How does a small protein grip a long helical surface where leucines and aromatic rings are interspersed with serines and charged side chains? It has to cover the greasy patches without leaving buried polar groups short of partners. That was the problem posed to an 87-residue minibinder by a WXG100 family type VII secretion target from Paenibacillus.

The target sequence was: MSIRPYEIQQSASQIQRLTDEANRSSRDVNMSVSRTQQYWKGAAASAFQSSGQELSSRSSSLLGKAKQLESEIRRLASSVQSAEEERERKRLEAERLAAQAREAARYNNR

The binder began as: SKEELKEVAKAFIKNLDAHMKLAASILPPEEAIEVQKDFRKDMEKAKDKFLDGLRKDGGEISEEEMEEFKEALEKVFEKHMKKVEKQ

Modelled complex:
Amino acid sequence: MSIRPYEIQQSASQIQRLTDEANRSSRDVNMSVSRTQQYWKGAAASAFQSSGQELSSRSSSLLGKAKQLESEIRRLASSVQSAEEERERKRLEAERLAAQAREAARYNNR
Amino acid sequence: SKEELKEVAKAFIKNLDAHMKLAASILPPEEAIEVQKDFRKDMEKAKDKFLDGLRKDGGEISEEEMEEFKEALEKVFEKHMKKVEKQ
């Protein structure tokens, strides 16, 4: 597992802008087809209009899976940080006790 | 009209590109750039082939030609989307 695992590098606002662009472009297809309906009403025209829903669903599924993976990785990183903090706390206490013992030893040699 | 159908084609190409860009946003930046570059190259090839065919056939656009074009572009989209999904 790499030190930089699968994490979403894009900001939430950047992802939102891409989503808005995709949704807008799907509406543009629908509008374009609508302008031709005096001339073109067949199954092909309907298929162009329905494509946006399928594309949006698939993109949302991928983003959801990426978000779930990021959450799992974040939880793991938090567990590692907690373990490091505990280890550091134990080290500092050991230093304190060692210093205390040295001071007591010095006192007794007098 | 022919111009209206060309506008549908342009809008559809832009729609596929917008969705590929969105899907690629889950990838590391270098991989996202490469996928989009390869996708756009394949899309441009499909577009050029379609336009060349129309020129040779006197520039008429039939429902069958629009459907074939849509299917060709969707095959390109699916090819690259599968690469993104395997990450």

All structures and binding effects here were model predictions, and experiments might show something different. At the outset, the binder lay against the target mainly through its first and third helices. Each variant was compared with the parent sequence, meaning the best design up to that point.

The first mutation, P29N in the binder's second helix, was predicted to be neutral. Proline had rested against target Q9, whereas asparagine found no lasting partner, suggesting that this peripheral contact mattered little. The parent sequence stayed unchanged.

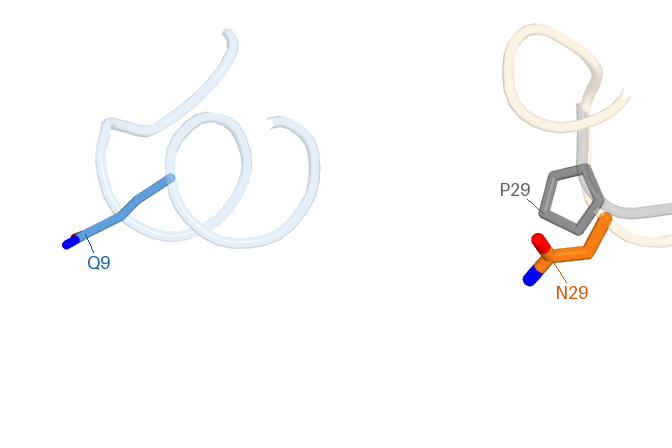
Binder mutation P29N is shown near target Q9, with the old side chain in gray, the new one in orange and the target residue in blue. In every panel, a dashed line is a polar contact in that particular model; the text goes by what most predictions agree on, which may be fewer bonds.

N15S in the first helix, together with F77Y in the third, was predicted to improve binding. Asparagine had hydrogen-bonded to target S25 and S26 and touched V29; the smaller serine engaged only S25. Tyrosine lay against target L55, as phenylalanine had. A compact polar residue may have fitted better between the helices, although this variant could not separate the two effects. Both mutations were carried forward.

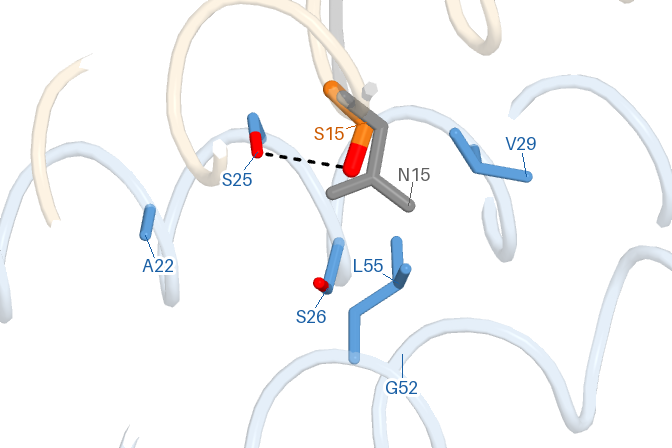
Binder mutation N15S is shown with target S25, S26 and V29.

H19Q, in the first helix, was predicted to impair binding. Histidine had hydrogen-bonded to target S26 and the A22 backbone while contacting A22, L55 and S56. Glutamine instead bonded to the target's L55 backbone and touched L62, and binder S15 lost its hydrogen bond. The flat, rigid ring probably filled this partly polar site better than a flexible amide.

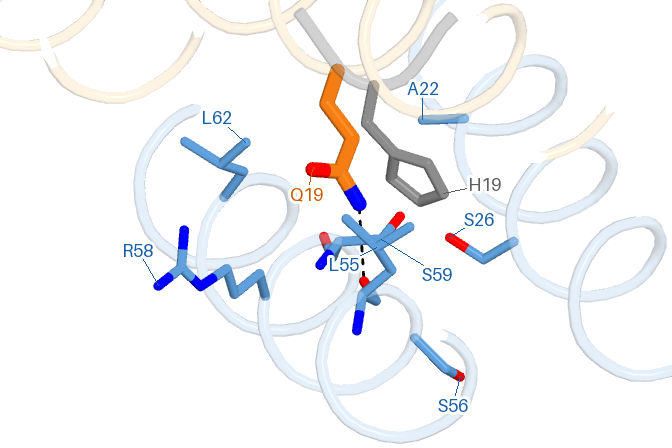
Binder mutation H19Q is shown among target A22, S26, L55 and L62.

In the third helix, M66L gave a predicted loss. Both side chains contacted target W40 and F48, but binder V8 lost touch with W40 in the variant. Branched leucine may have been less adaptable around these rings than methionine.

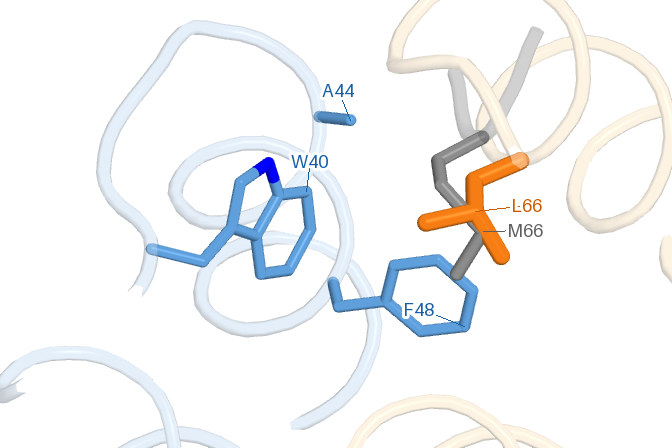
Binder mutation M66L is shown beside target W40, A44 and F48.

Pairing H19Q with the third-helix mutation E67I was predicted to destabilize the complex. Isoleucine reached target A43 as well as A44, which glutamate had already touched. Glutamine bonded to target S59 and the L55 backbone but gave up A22 and S26. Any benefit from the extra hydrophobic contact was apparently too small to compensate.

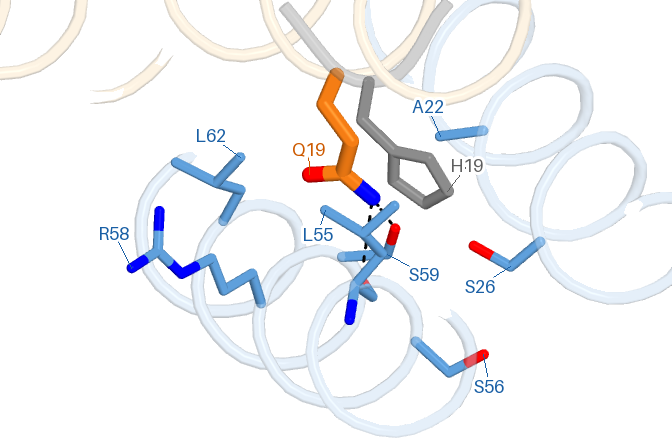
Binder mutation H19Q is shown with target A22, S26, L55 and S59.

E4Q in the first helix and E78R in the third were together predicted to be deleterious. Glutamine kept the contact with target T36 and added a hydrogen bond to the R35 backbone. Arginine, however, forfeited glutamate's salt bridge to target R58 and found no steady replacement. Reversing a charge near a target arginine was a plausible cause.

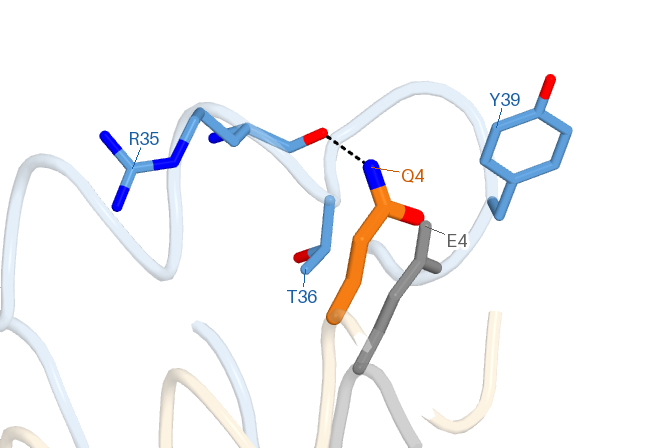
Binder mutation E4Q is shown near target R35, T36 and Y39.

I26Y, in the loop after the first helix, was combined with E78Q for a predicted loss. Isoleucine had nestled against target L62, L63 and A66; tyrosine instead reached L69 and hydrogen-bonded to the L62 backbone. Neutral glutamine only grazed target R58. The altered packing, the missing salt bridge or both could have been responsible.

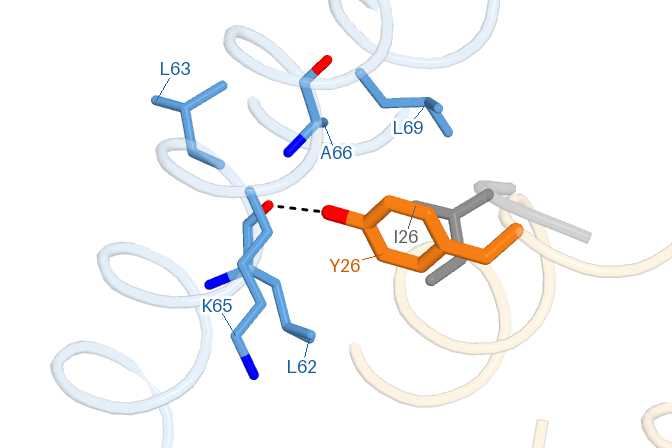
Binder mutation I26Y is shown with target L62, L63, A66 and L69.

The variant carrying F12A in the first helix and I26L in the loop was predicted to impair binding severely. Alanine still touched target F48, though with much less surface to offer than phenylalanine. Leucine only brushed target L62, leaving isoleucine's other partners behind. Weakening two separate hydrophobic patches may explain the size of the effect.

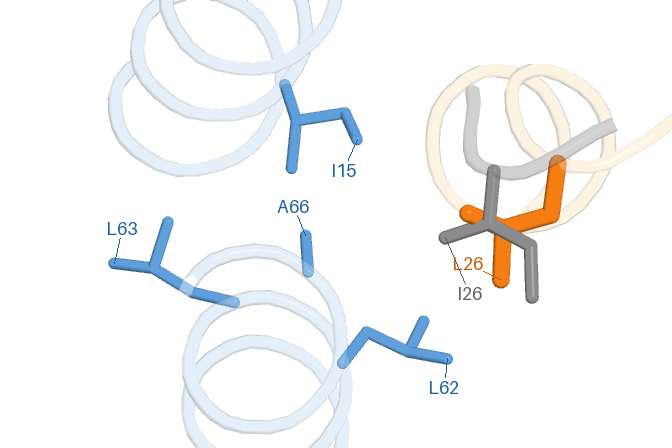
Binder mutation I26L is shown near target I15, L62, L63 and A66.

Near the end of the third helix, E85W was predicted to be deleterious. Tryptophan retained the contact with target L62 and added K65, but could not make glutamate's salt bridge to R58. Extra bulk seemed a poor exchange for that charge pair.

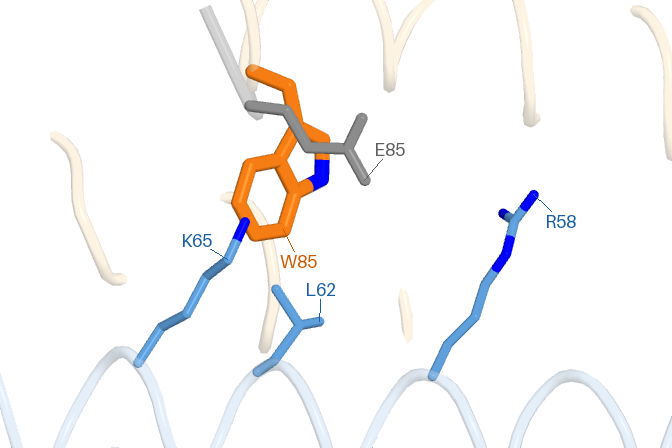
Binder mutation E85W is shown beside target R58, L62 and K65.

I26G brought a large predicted loss. With no side chain, glycine kept none of isoleucine's contacts with target L62, L63 and A66, and it may also have loosened the loop. Because this mutation came alone, it gave direct evidence that the position mattered in the model.

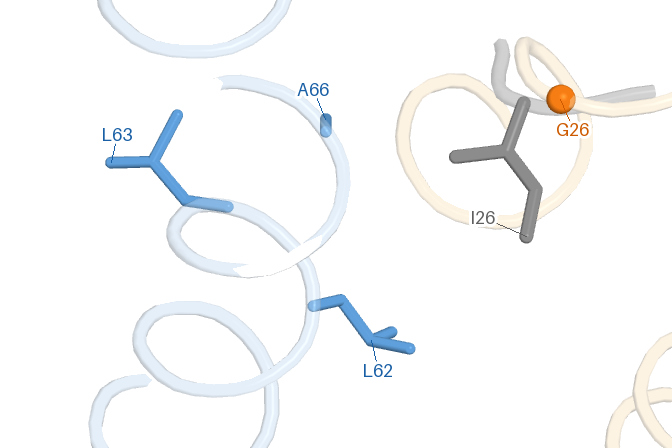
Binder mutation I26G is shown with target L62, L63 and A66.

Two first-helix mutations, A11M and S15V, were predicted to destabilize the complex greatly. In the parent sequence, alanine had sat against target V29 and serine had bonded to target S25. The variant could not be placed reliably on the target, so its contacts were unknown. Crowding by methionine and removal of the serine hydroxyl were possible explanations.

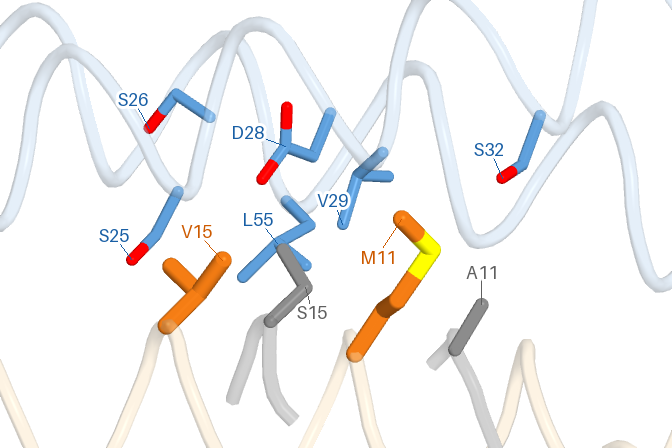
Binder mutations S15V and A11M are shown with target S25, S26, V29 and S32.

Y77F, which restored the original third-helix residue, was predicted to stabilize the complex. Tyrosine had touched target L55, yet phenylalanine made no persistent target contact. The binder shifted as a whole: its F12 left target F48 for V33 and L55, and its H19 gained a hydrogen bond to target S59. Removing the hydroxyl may have changed how the binder's own helices packed, but the local contacts did not explain the gain. This variant, still carrying N15S, became the parent sequence.

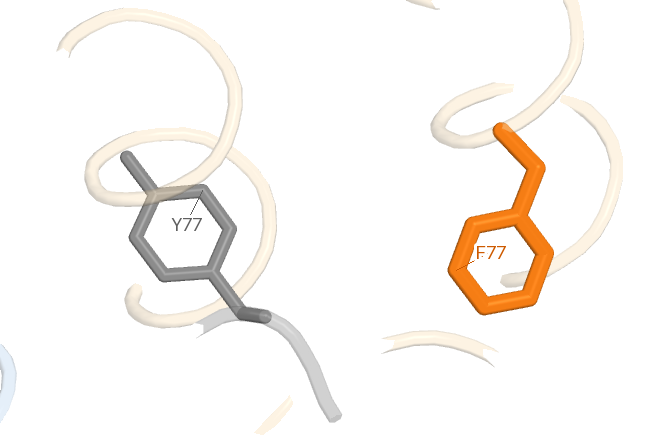
Binder mutation Y77F is shown with the old binder laid onto the new pose and no target residue close enough to draw.

Combining V8L and H19Q in the first helix was predicted to impair binding. Leucine added target V33 and W40 to valine's partners, S32 and F48. As the binder moved, glutamine bonded to target R58, S59 and the L55 backbone but lost A22 and S26. The new hydrogen bonds apparently did not replace what histidine had provided.

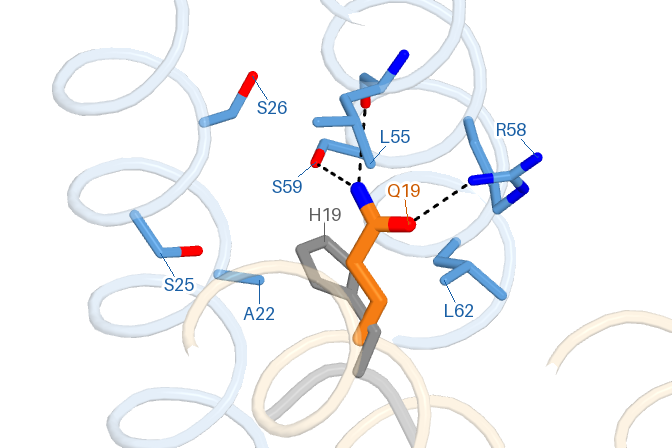
Binder mutation H19Q is shown among target A22, S26, L55, R58 and S59.

R55K, in the binder's second helix, was predicted to be strongly deleterious. Neither arginine nor lysine held a steady contact with the target, and the charge was preserved. The binder nevertheless changed position, its H19 leaving target L62 and its L22 leaving target A66. The contacts offered no clear reason for that movement.

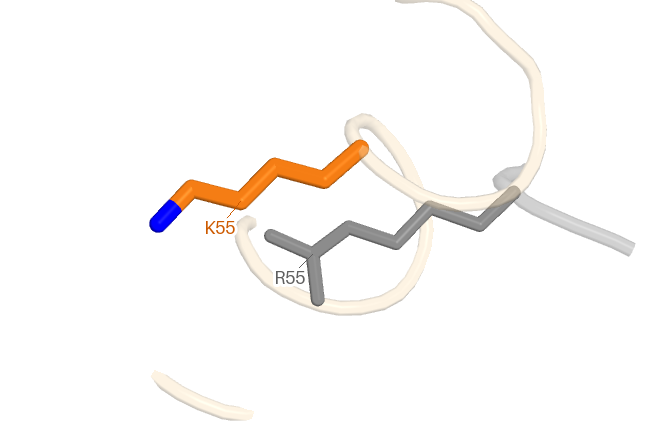
Binder mutation R55K is shown with the old binder superimposed on the new pose and no target residue near enough to draw.

H19Q with the third-helix mutation K70A produced a large predicted loss. In a shifted pose, alanine touched target F48, where lysine had lacked a regular partner. Glutamine kept hydrogen bonds to target S26 and S59 and added one to the A22 backbone, but lay against L55 instead of L62. This hinted that histidine's shape mattered beyond its hydrogen bonds, although K70A could have contributed.

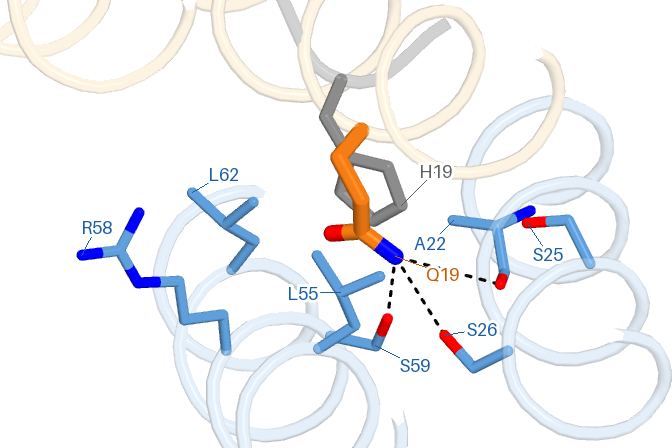
Binder mutation H19Q is shown with target A22, S26, L55, S59 and L62.

In the first helix, L22F was predicted to impair binding sharply. Leucine had fitted among target L18, T19, L62 and A66. Phenylalanine kept L18 and L62 but traded the others for target I15, S59 and L63. The binder moved, perhaps because the ring was too broad for the space leucine had occupied.

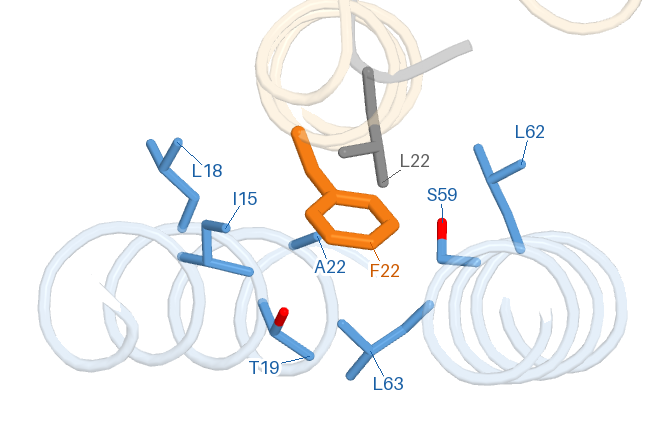
Binder mutation L22F is shown among target I15, L18, T19, L62 and L63.

The neighboring third-helix mutations M66L and E67A were predicted to destabilize the complex markedly. Neither position had steadily engaged the target in this parent sequence. Leucine now met target W40 and F48, while alanine remained unengaged. Binder F12 lost target V29 and V33, so the cost may have come from the accompanying change of pose.

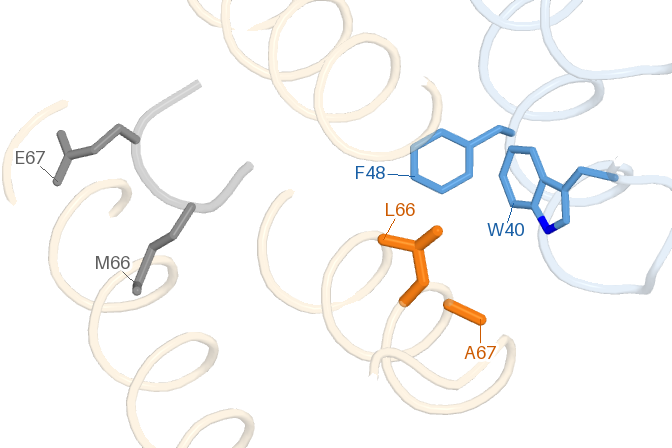
Binder mutations M66L and E67A are shown near target W40 and F48, with the old binder laid onto the new pose.

Together, H19Q and K21F in the first helix gave a large predicted loss. Phenylalanine preserved lysine's contact with target L18 but sacrificed the salt bridge to target E21. Glutamine kept a hydrogen bond to target S59 while losing the one to S26, and the binder shifted. Both polar losses plausibly contributed.

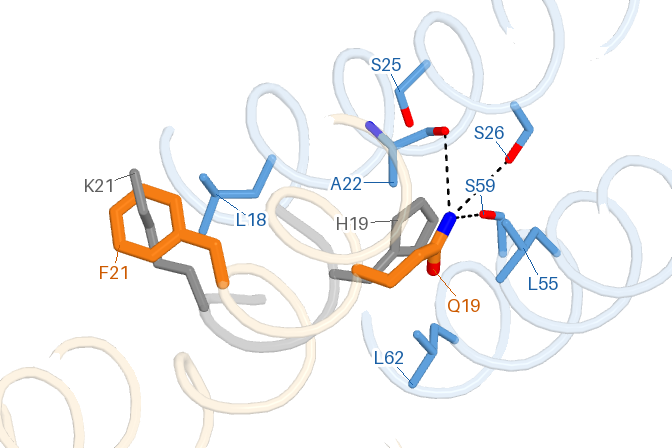
Binder mutations H19Q and K21F are shown with target L18, A22, S26 and S59.

The best design overall was the one obtained with Y77F: SKEELKEVAKAFIKSLDAHMKLAASILPPEEAIEVQKDFRKDMEKAKDKFLDGLRKDGGEISEEEMEEFKEALEKVFEKHMKKVEKQ

Because position 77 had returned to phenylalanine, this design differed from the start only by N15S. That single mutation was predicted to improve binding greatly. The interface was modelled with confidence, and the binder's second helix, rather than its third, now accompanied the first along the target.

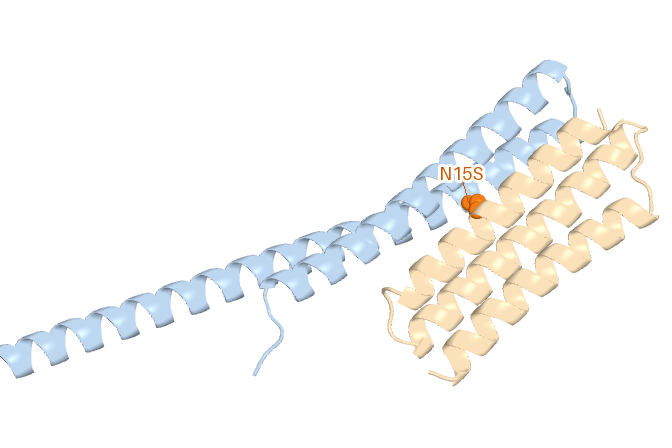
The whole final complex is shown with the target in pale blue, the binder in pale orange and the side chain changed by N15S as orange spheres.

So what did this target want from a binder? Along the first helix, the predictions favored a small polar serine at position 15 facing target S25, and histidine at 19 spanning target S26 and S59. They favored closely fitting aliphatic side chains around target L62 and A66, namely leucine at binder position 22 and isoleucine at 26. Small A11, aromatic F12 and positively charged K21 also carried the binder's interface, though these were changed only alongside other residues.

The predictions also favored acidic partners for target R58, supplied by binder E78 and E85 in the earlier pose and by D38 and D42 in the final one. In that final pose, binder K45 paired with target E54 and binder F50 covered target A44 and F48, although none of these second-helix contacts was tested by mutation. The changes to avoid, according to the predictions, were glutamine at 19, a bulky ring at 22, glycine at 26 and the surrender of salt bridges for extra surface. Even a conservative swap without a direct target contact, such as R55K, called for a fresh look at how the whole binder sat.